# Designing a nanobody against a CARD domain-containing protein

A site that mixes charged side chains with exposed nonpolar ones poses a chemical problem: a binder must cover the nonpolar surface without stripping water from charges and leaving them unpartnered. The target here, a CARD domain-containing protein from Percomorphaceae, presented such a site on a largely helical surface. All structures and binding outcomes described below were computed, not measured.

Target sequence: TSEEDRPIRRLRVSLVDELEEQIDSLLEVLVTQEVFTRDDREDVLGHPGCRGRVRKVLDILECKGEEAAQLFLSIKSHHQVSNERCSIF

Starting nanobody: EVQLVESGGGLVQPGRSLTLSCAASGFISESTLMGWYRQAPGKQRELVAAIGRVLTYYADSVKGRFTISRDNAKNSIYLQMNSLRPEDTALYYCARISLRRHGISHVWGQGTQVTVSS

Residues are numbered sequentially along each chain, not by an antibody convention. The starting nanobody met the target mainly through its second and third complementarity-determining loops, CDR2 and CDR3. Each change was made to the best design so far, called the parent sequence, and judged against it.

Trial 1. R100T, in CDR3, reduced predicted binding and was discarded. R100 had donated or accepted a hydrogen bond with target K64 through its backbone, and the variant could not be placed reliably on the target. Threonine has the same backbone groups, so the contact alone did not explain the loss. Its branching close to the main chain may have disturbed the loop.

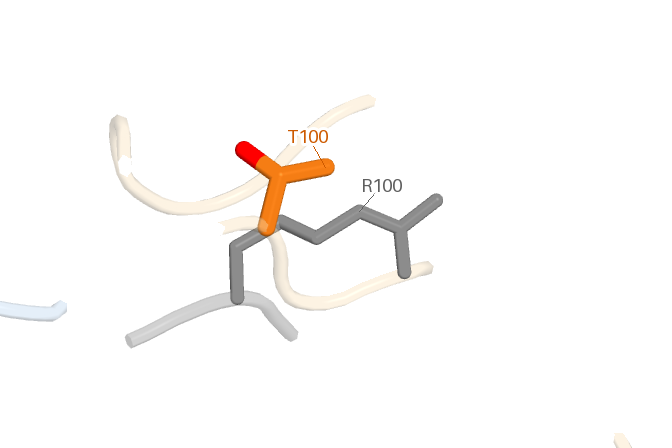
R100T laid onto the earlier design's pose, with the old side chain gray and the new one orange; target residues, blue in close-ups, are too distant to appear here. The close-ups each come from a single predicted structure, whose polar contacts are dashed; the text counts only contacts that most of the models share.

Trial 2. Y57E, in CDR2, was predicted to be deleterious, and tyrosine stayed. Its ring had lain against target Q70, L71 and S74, whereas glutamate left the binding geometry uncertain. A charged carboxylate was probably a poor cover for a patch containing leucine.

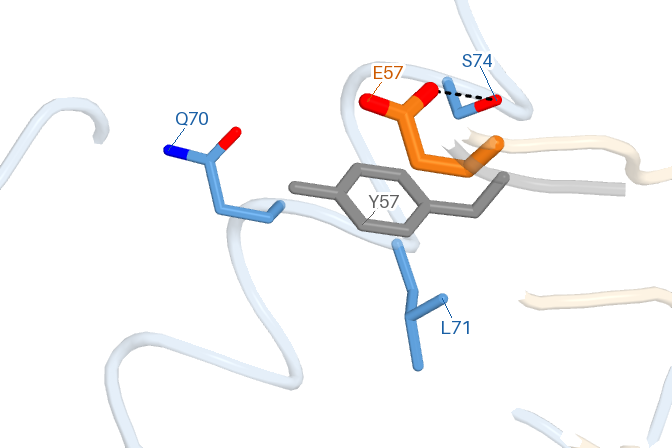
Y57E beside target Q70, L71 and S74.

Trial 3. With L55T, in CDR2, predicted affinity fell, and the parent sequence was retained. L55 had rested against target I75 while its backbone hydrogen-bonded to target Q33. No dependable complex emerged with threonine, which may have been too short and polar to replace the nonpolar contact.

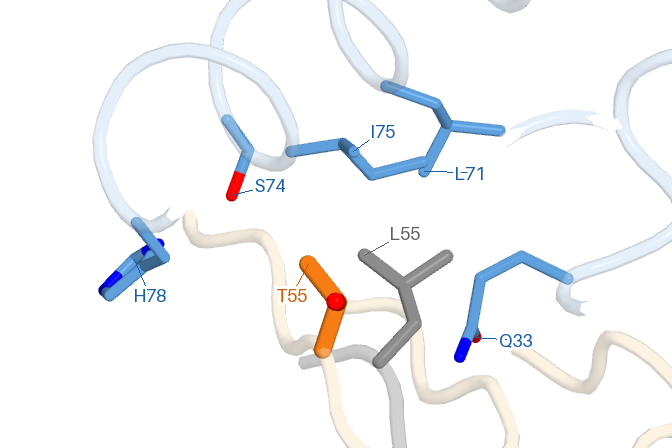
L55T with target Q33, L71, S74, I75 and H78.

Trial 4. L55Y reduced predicted binding and was dropped. Leucine's contacts with target Q33 and I75 gave way to an unresolved binding mode. Since both a smaller polar residue and a larger aromatic one had fared worse, the position seemed to suit a medium-sized aliphatic side chain.

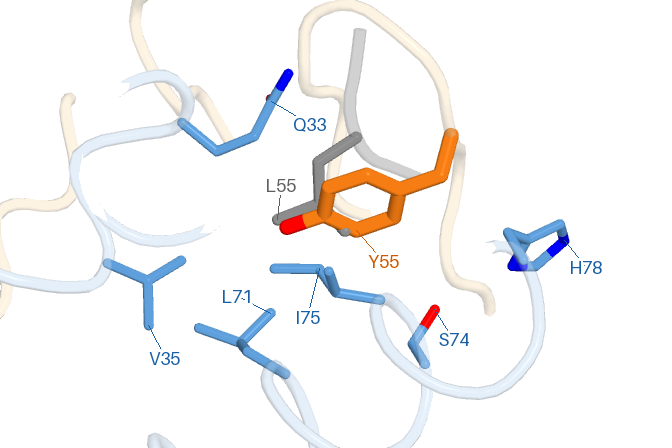
L55Y among target Q33, V35, L71, S74, I75 and H78.

Trial 5. Y57Q lowered predicted affinity and was not kept. The ring that had covered target Q70, L71 and S74 was gone, and the nanobody had no well-defined placement. Glutamine is uncharged, so the charge of glutamate was unlikely to be the whole explanation for trial 2.

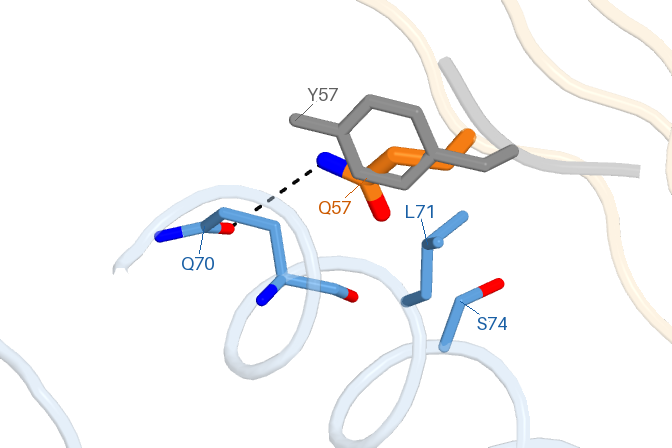
Y57Q next to target Q70, L71 and S74.

Trial 6. T56Y, in CDR2, left predicted binding essentially unchanged, so threonine remained. Both residues hydrogen-bonded to target S74 through their backbone. The larger side chain found no contact of its own, which probably explained why it mattered so little.

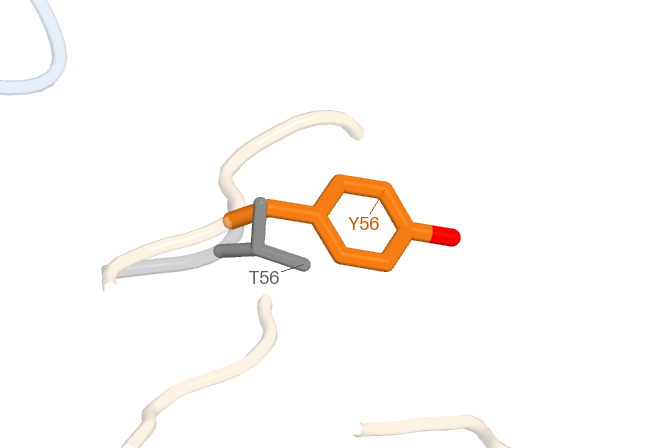
T56Y, with no target residue near enough to be drawn.

Trial 7. V54T, in CDR2, was predicted to be neutral and was not carried forward. Valine had only grazed target Q33, while threonine formed backbone and side-chain hydrogen bonds to target E67. The nanobody sat differently on the target, however, so these bonds belonged to another arrangement and could not be read as additions to the old interface.

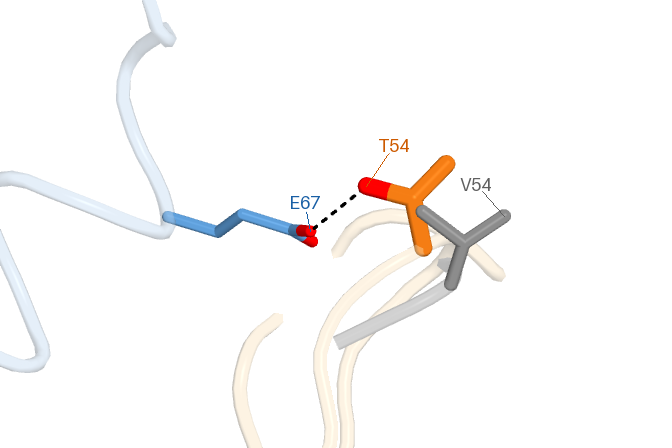
V54T and target E67, with the old binder laid onto the new pose.

Trial 8. After H106A, in CDR3, predicted affinity fell, and histidine was retained. H106 had hydrogen-bonded to target E67, as had Y37 of the nanobody framework. Alanine cannot supply that side-chain bond, and no convincing complex was found, suggesting that a polar partner for this carboxylate helped to position the binder.

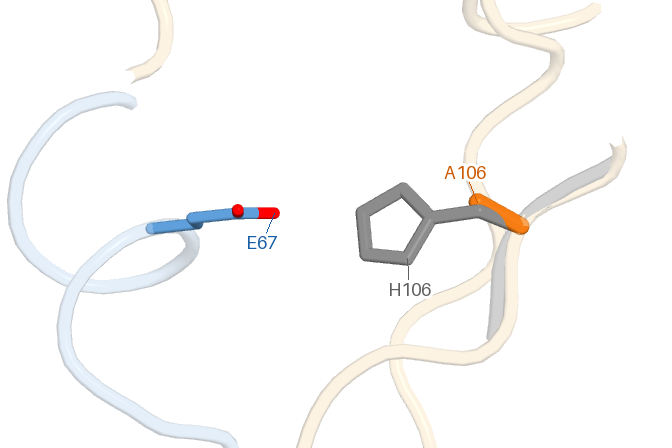
H106A laid onto the earlier design's pose, beside target E67.

Trial 9. Y57F left predicted binding about the same, and the parent sequence stood. Phenylalanine kept the contacts with target Q70 and L71 but not S74, and binder V54 settled against target Q33. Set beside the glutamate and glutamine variants, this suggested that the aromatic ring mattered and its hydroxyl was dispensable.

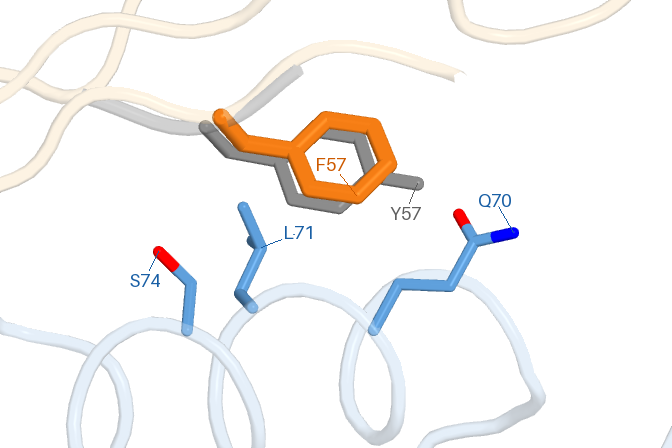
Y57F with target Q70, L71 and S74.

Trial 10. L99F, in CDR3, greatly improved predicted binding, and the variant became the parent sequence. Leucine had touched target V35 and A68; phenylalanine kept both and also reached K64 and L71. Binder L55 gained close contacts with target Q33 and L71 as well. The broad ring probably filled this mostly nonpolar patch more completely, with the hydrocarbon portion of the lysine perhaps forming one edge.

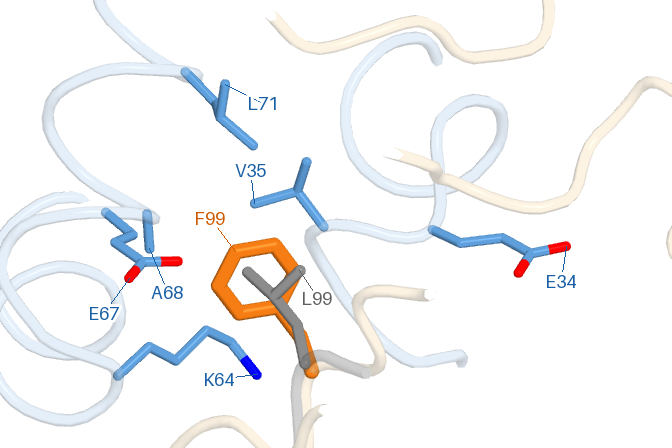
L99F among target E34, V35, K64, E67, A68 and L71.

Trial 11. Y57I was predicted to be strongly deleterious and was rejected. Tyrosine had spanned target Q70, L71 and S74, but the isoleucine variant could not be positioned with confidence, even with F99 present. Hydrophobicity alone thus seemed insufficient here, and a flat ring apparently matched the helix surface better than a branched chain.

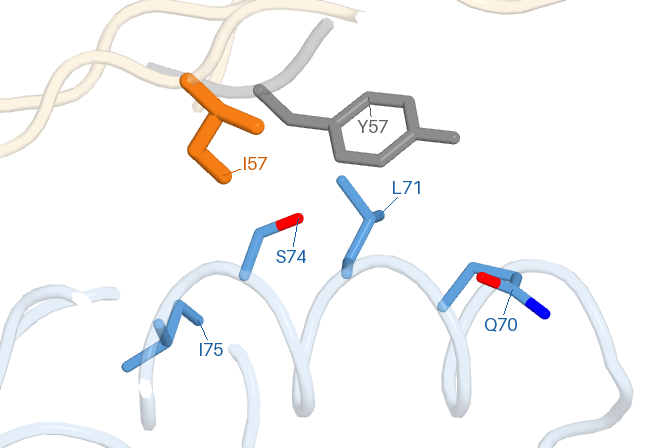
Y57I beside target Q70, L71, S74 and I75.

Trial 12. With I104T, in CDR3, predicted affinity rose, and the change joined L99F in the parent sequence. Isoleucine had pressed against target E67, whereas threonine only brushed K64 and E67. Binder R101 gained a contact with target I60 and a backbone-to-backbone hydrogen bond with K64, although it also approached the like-charged target K56. In CDR2, L55 lost target I75, and T56 and Y57 lost target S74. A smaller, polar residue may have suited the charged surroundings and let CDR3 seat more closely, outweighing those costs.

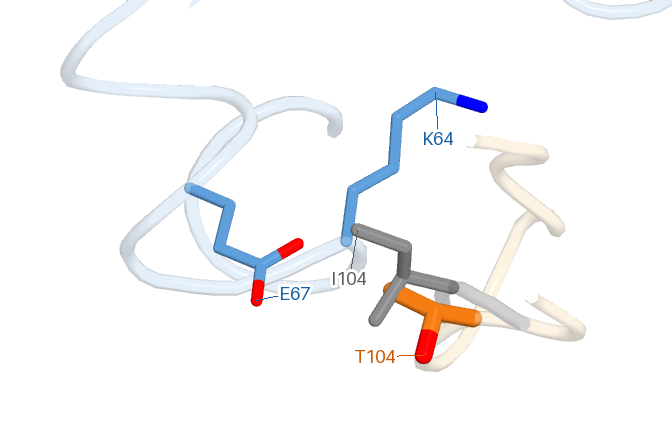
I104T near target K64 and E67.

Trial 13. R101M, in CDR3, sharply reduced predicted binding and was discarded. Arginine had formed salt bridges with target D40 and D43. Methionine touched target I60 and C63 and removed the like-charge pairing with K56, but gave up the salt bridges and the backbone bond to K64. Binder R100, H102 and G103 also lost contacts with target K64 or C63, and new contacts from binder L33 and L47 did not compensate. The attraction to the acidic pair had probably anchored this whole stretch of loop.

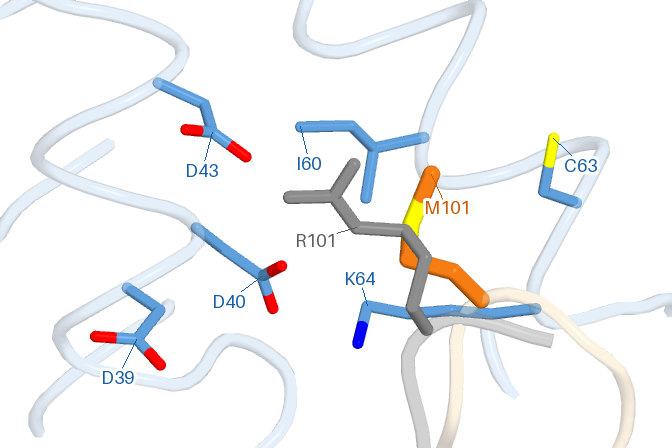
R101M with target D39, D40, D43, I60, C63 and K64.

Trial 14. G103A, in CDR3, made predicted affinity fall, so glycine stayed. Its main chain had hydrogen-bonded to that of target C63, while alanine held no consistent contact. The backbone bonds from binder R100 and R101 to target K64 also disappeared, and gains elsewhere, including a salt bridge from binder R96 to target E34, did not offset the losses. Even a methyl group seemed to interfere with the loop's shape or close approach.

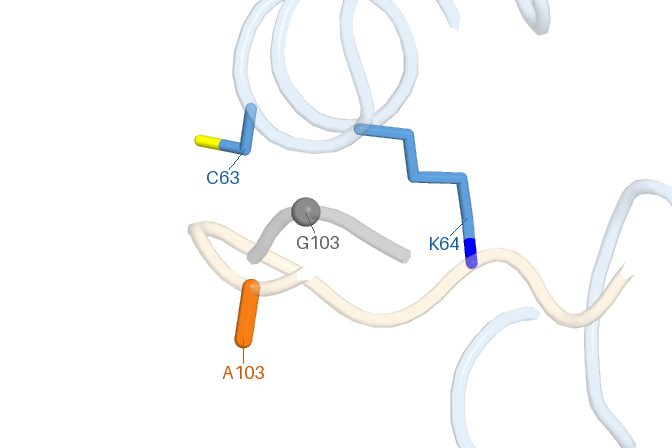
G103A beside target C63 and K64.

Trial 15. R100S was predicted to be neutral and was not adopted. Serine preserved the backbone hydrogen bond to target K64. Other contacts were traded: for example, binder T104 gained a bond to the K64 backbone while R101 lost its own. The arginine side chain therefore appeared unnecessary. The earlier result with threonine might have reflected its branching, though that trial used a different parent sequence.

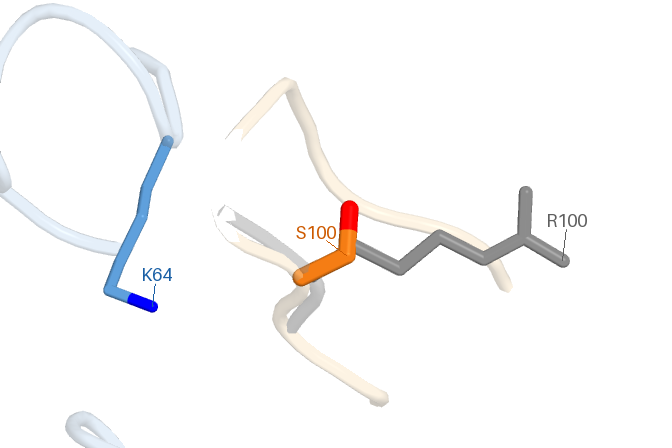
R100S next to target K64.

Trial 16. G103E reduced predicted binding, leaving the parent sequence in place. Like alanine, glutamate made no lasting contact, and the loop lost its backbone bonds to target C63 and K64, despite new contacts from binder L33 to target E34 and L71. The same pattern with such different side chains pointed to a need for glycine's small size or flexibility more than to an effect of charge.

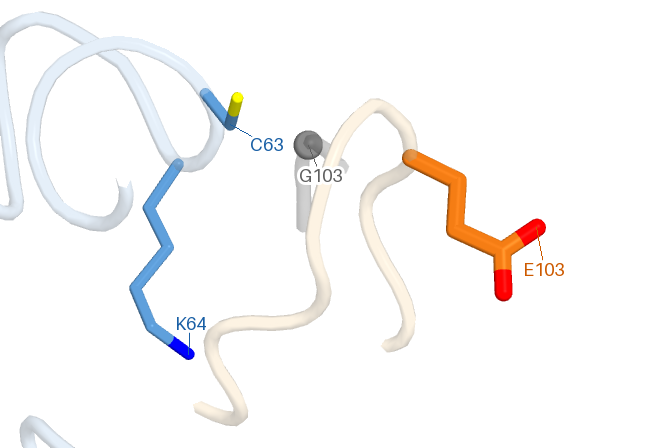
G103E with target C63 and K64.

The best design overall was L99F+I104T. Its predicted binding was greatly improved over the start, and its interface was modelled with moderate confidence.

Final nanobody: EVQLVESGGGLVQPGRSLTLSCAASGFISESTLMGWYRQAPGKQRELVAAIGRVLTYYADSVKGRFTISRDNAKNSIYLQMNSLRPEDTALYYCARISFRRHGTSHVWGQGTQVTVSS

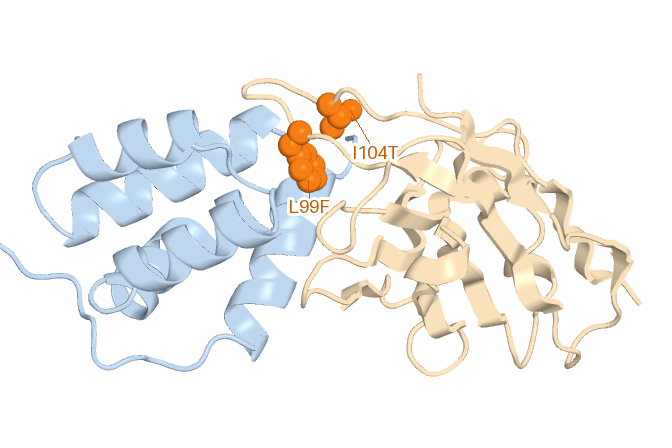
The whole final complex, with the target pale blue, the binder pale orange and the side chains changed by L99F+I104T as orange spheres.

Against this target, the predictions favored an interface carried by CDR3 and supported by CDR2. In CDR3, they favored phenylalanine at 99 over target V35, A68 and L71, arginine at 101 paired with target D40 and D43, and glycine at 103 against the backbone of target C63. Near target E67, they preferred small, polar threonine at 104 and a hydrogen-bonding histidine at 106; framework Y37 also bonded to that glutamate but was never varied. In CDR2, they favored leucine at 55 and an aromatic ring at 57, either tyrosine or phenylalanine, against target Q70 and L71.

Binder positions 54, 56 and 100 each tolerated a substitution without predicted gain. The predictions argued against removing the ring at 57, the positive charge at 101 or the hydrogen-bonding group at 106, and against adding a side chain at 103, placing threonine or tyrosine at 55, or placing threonine at 100.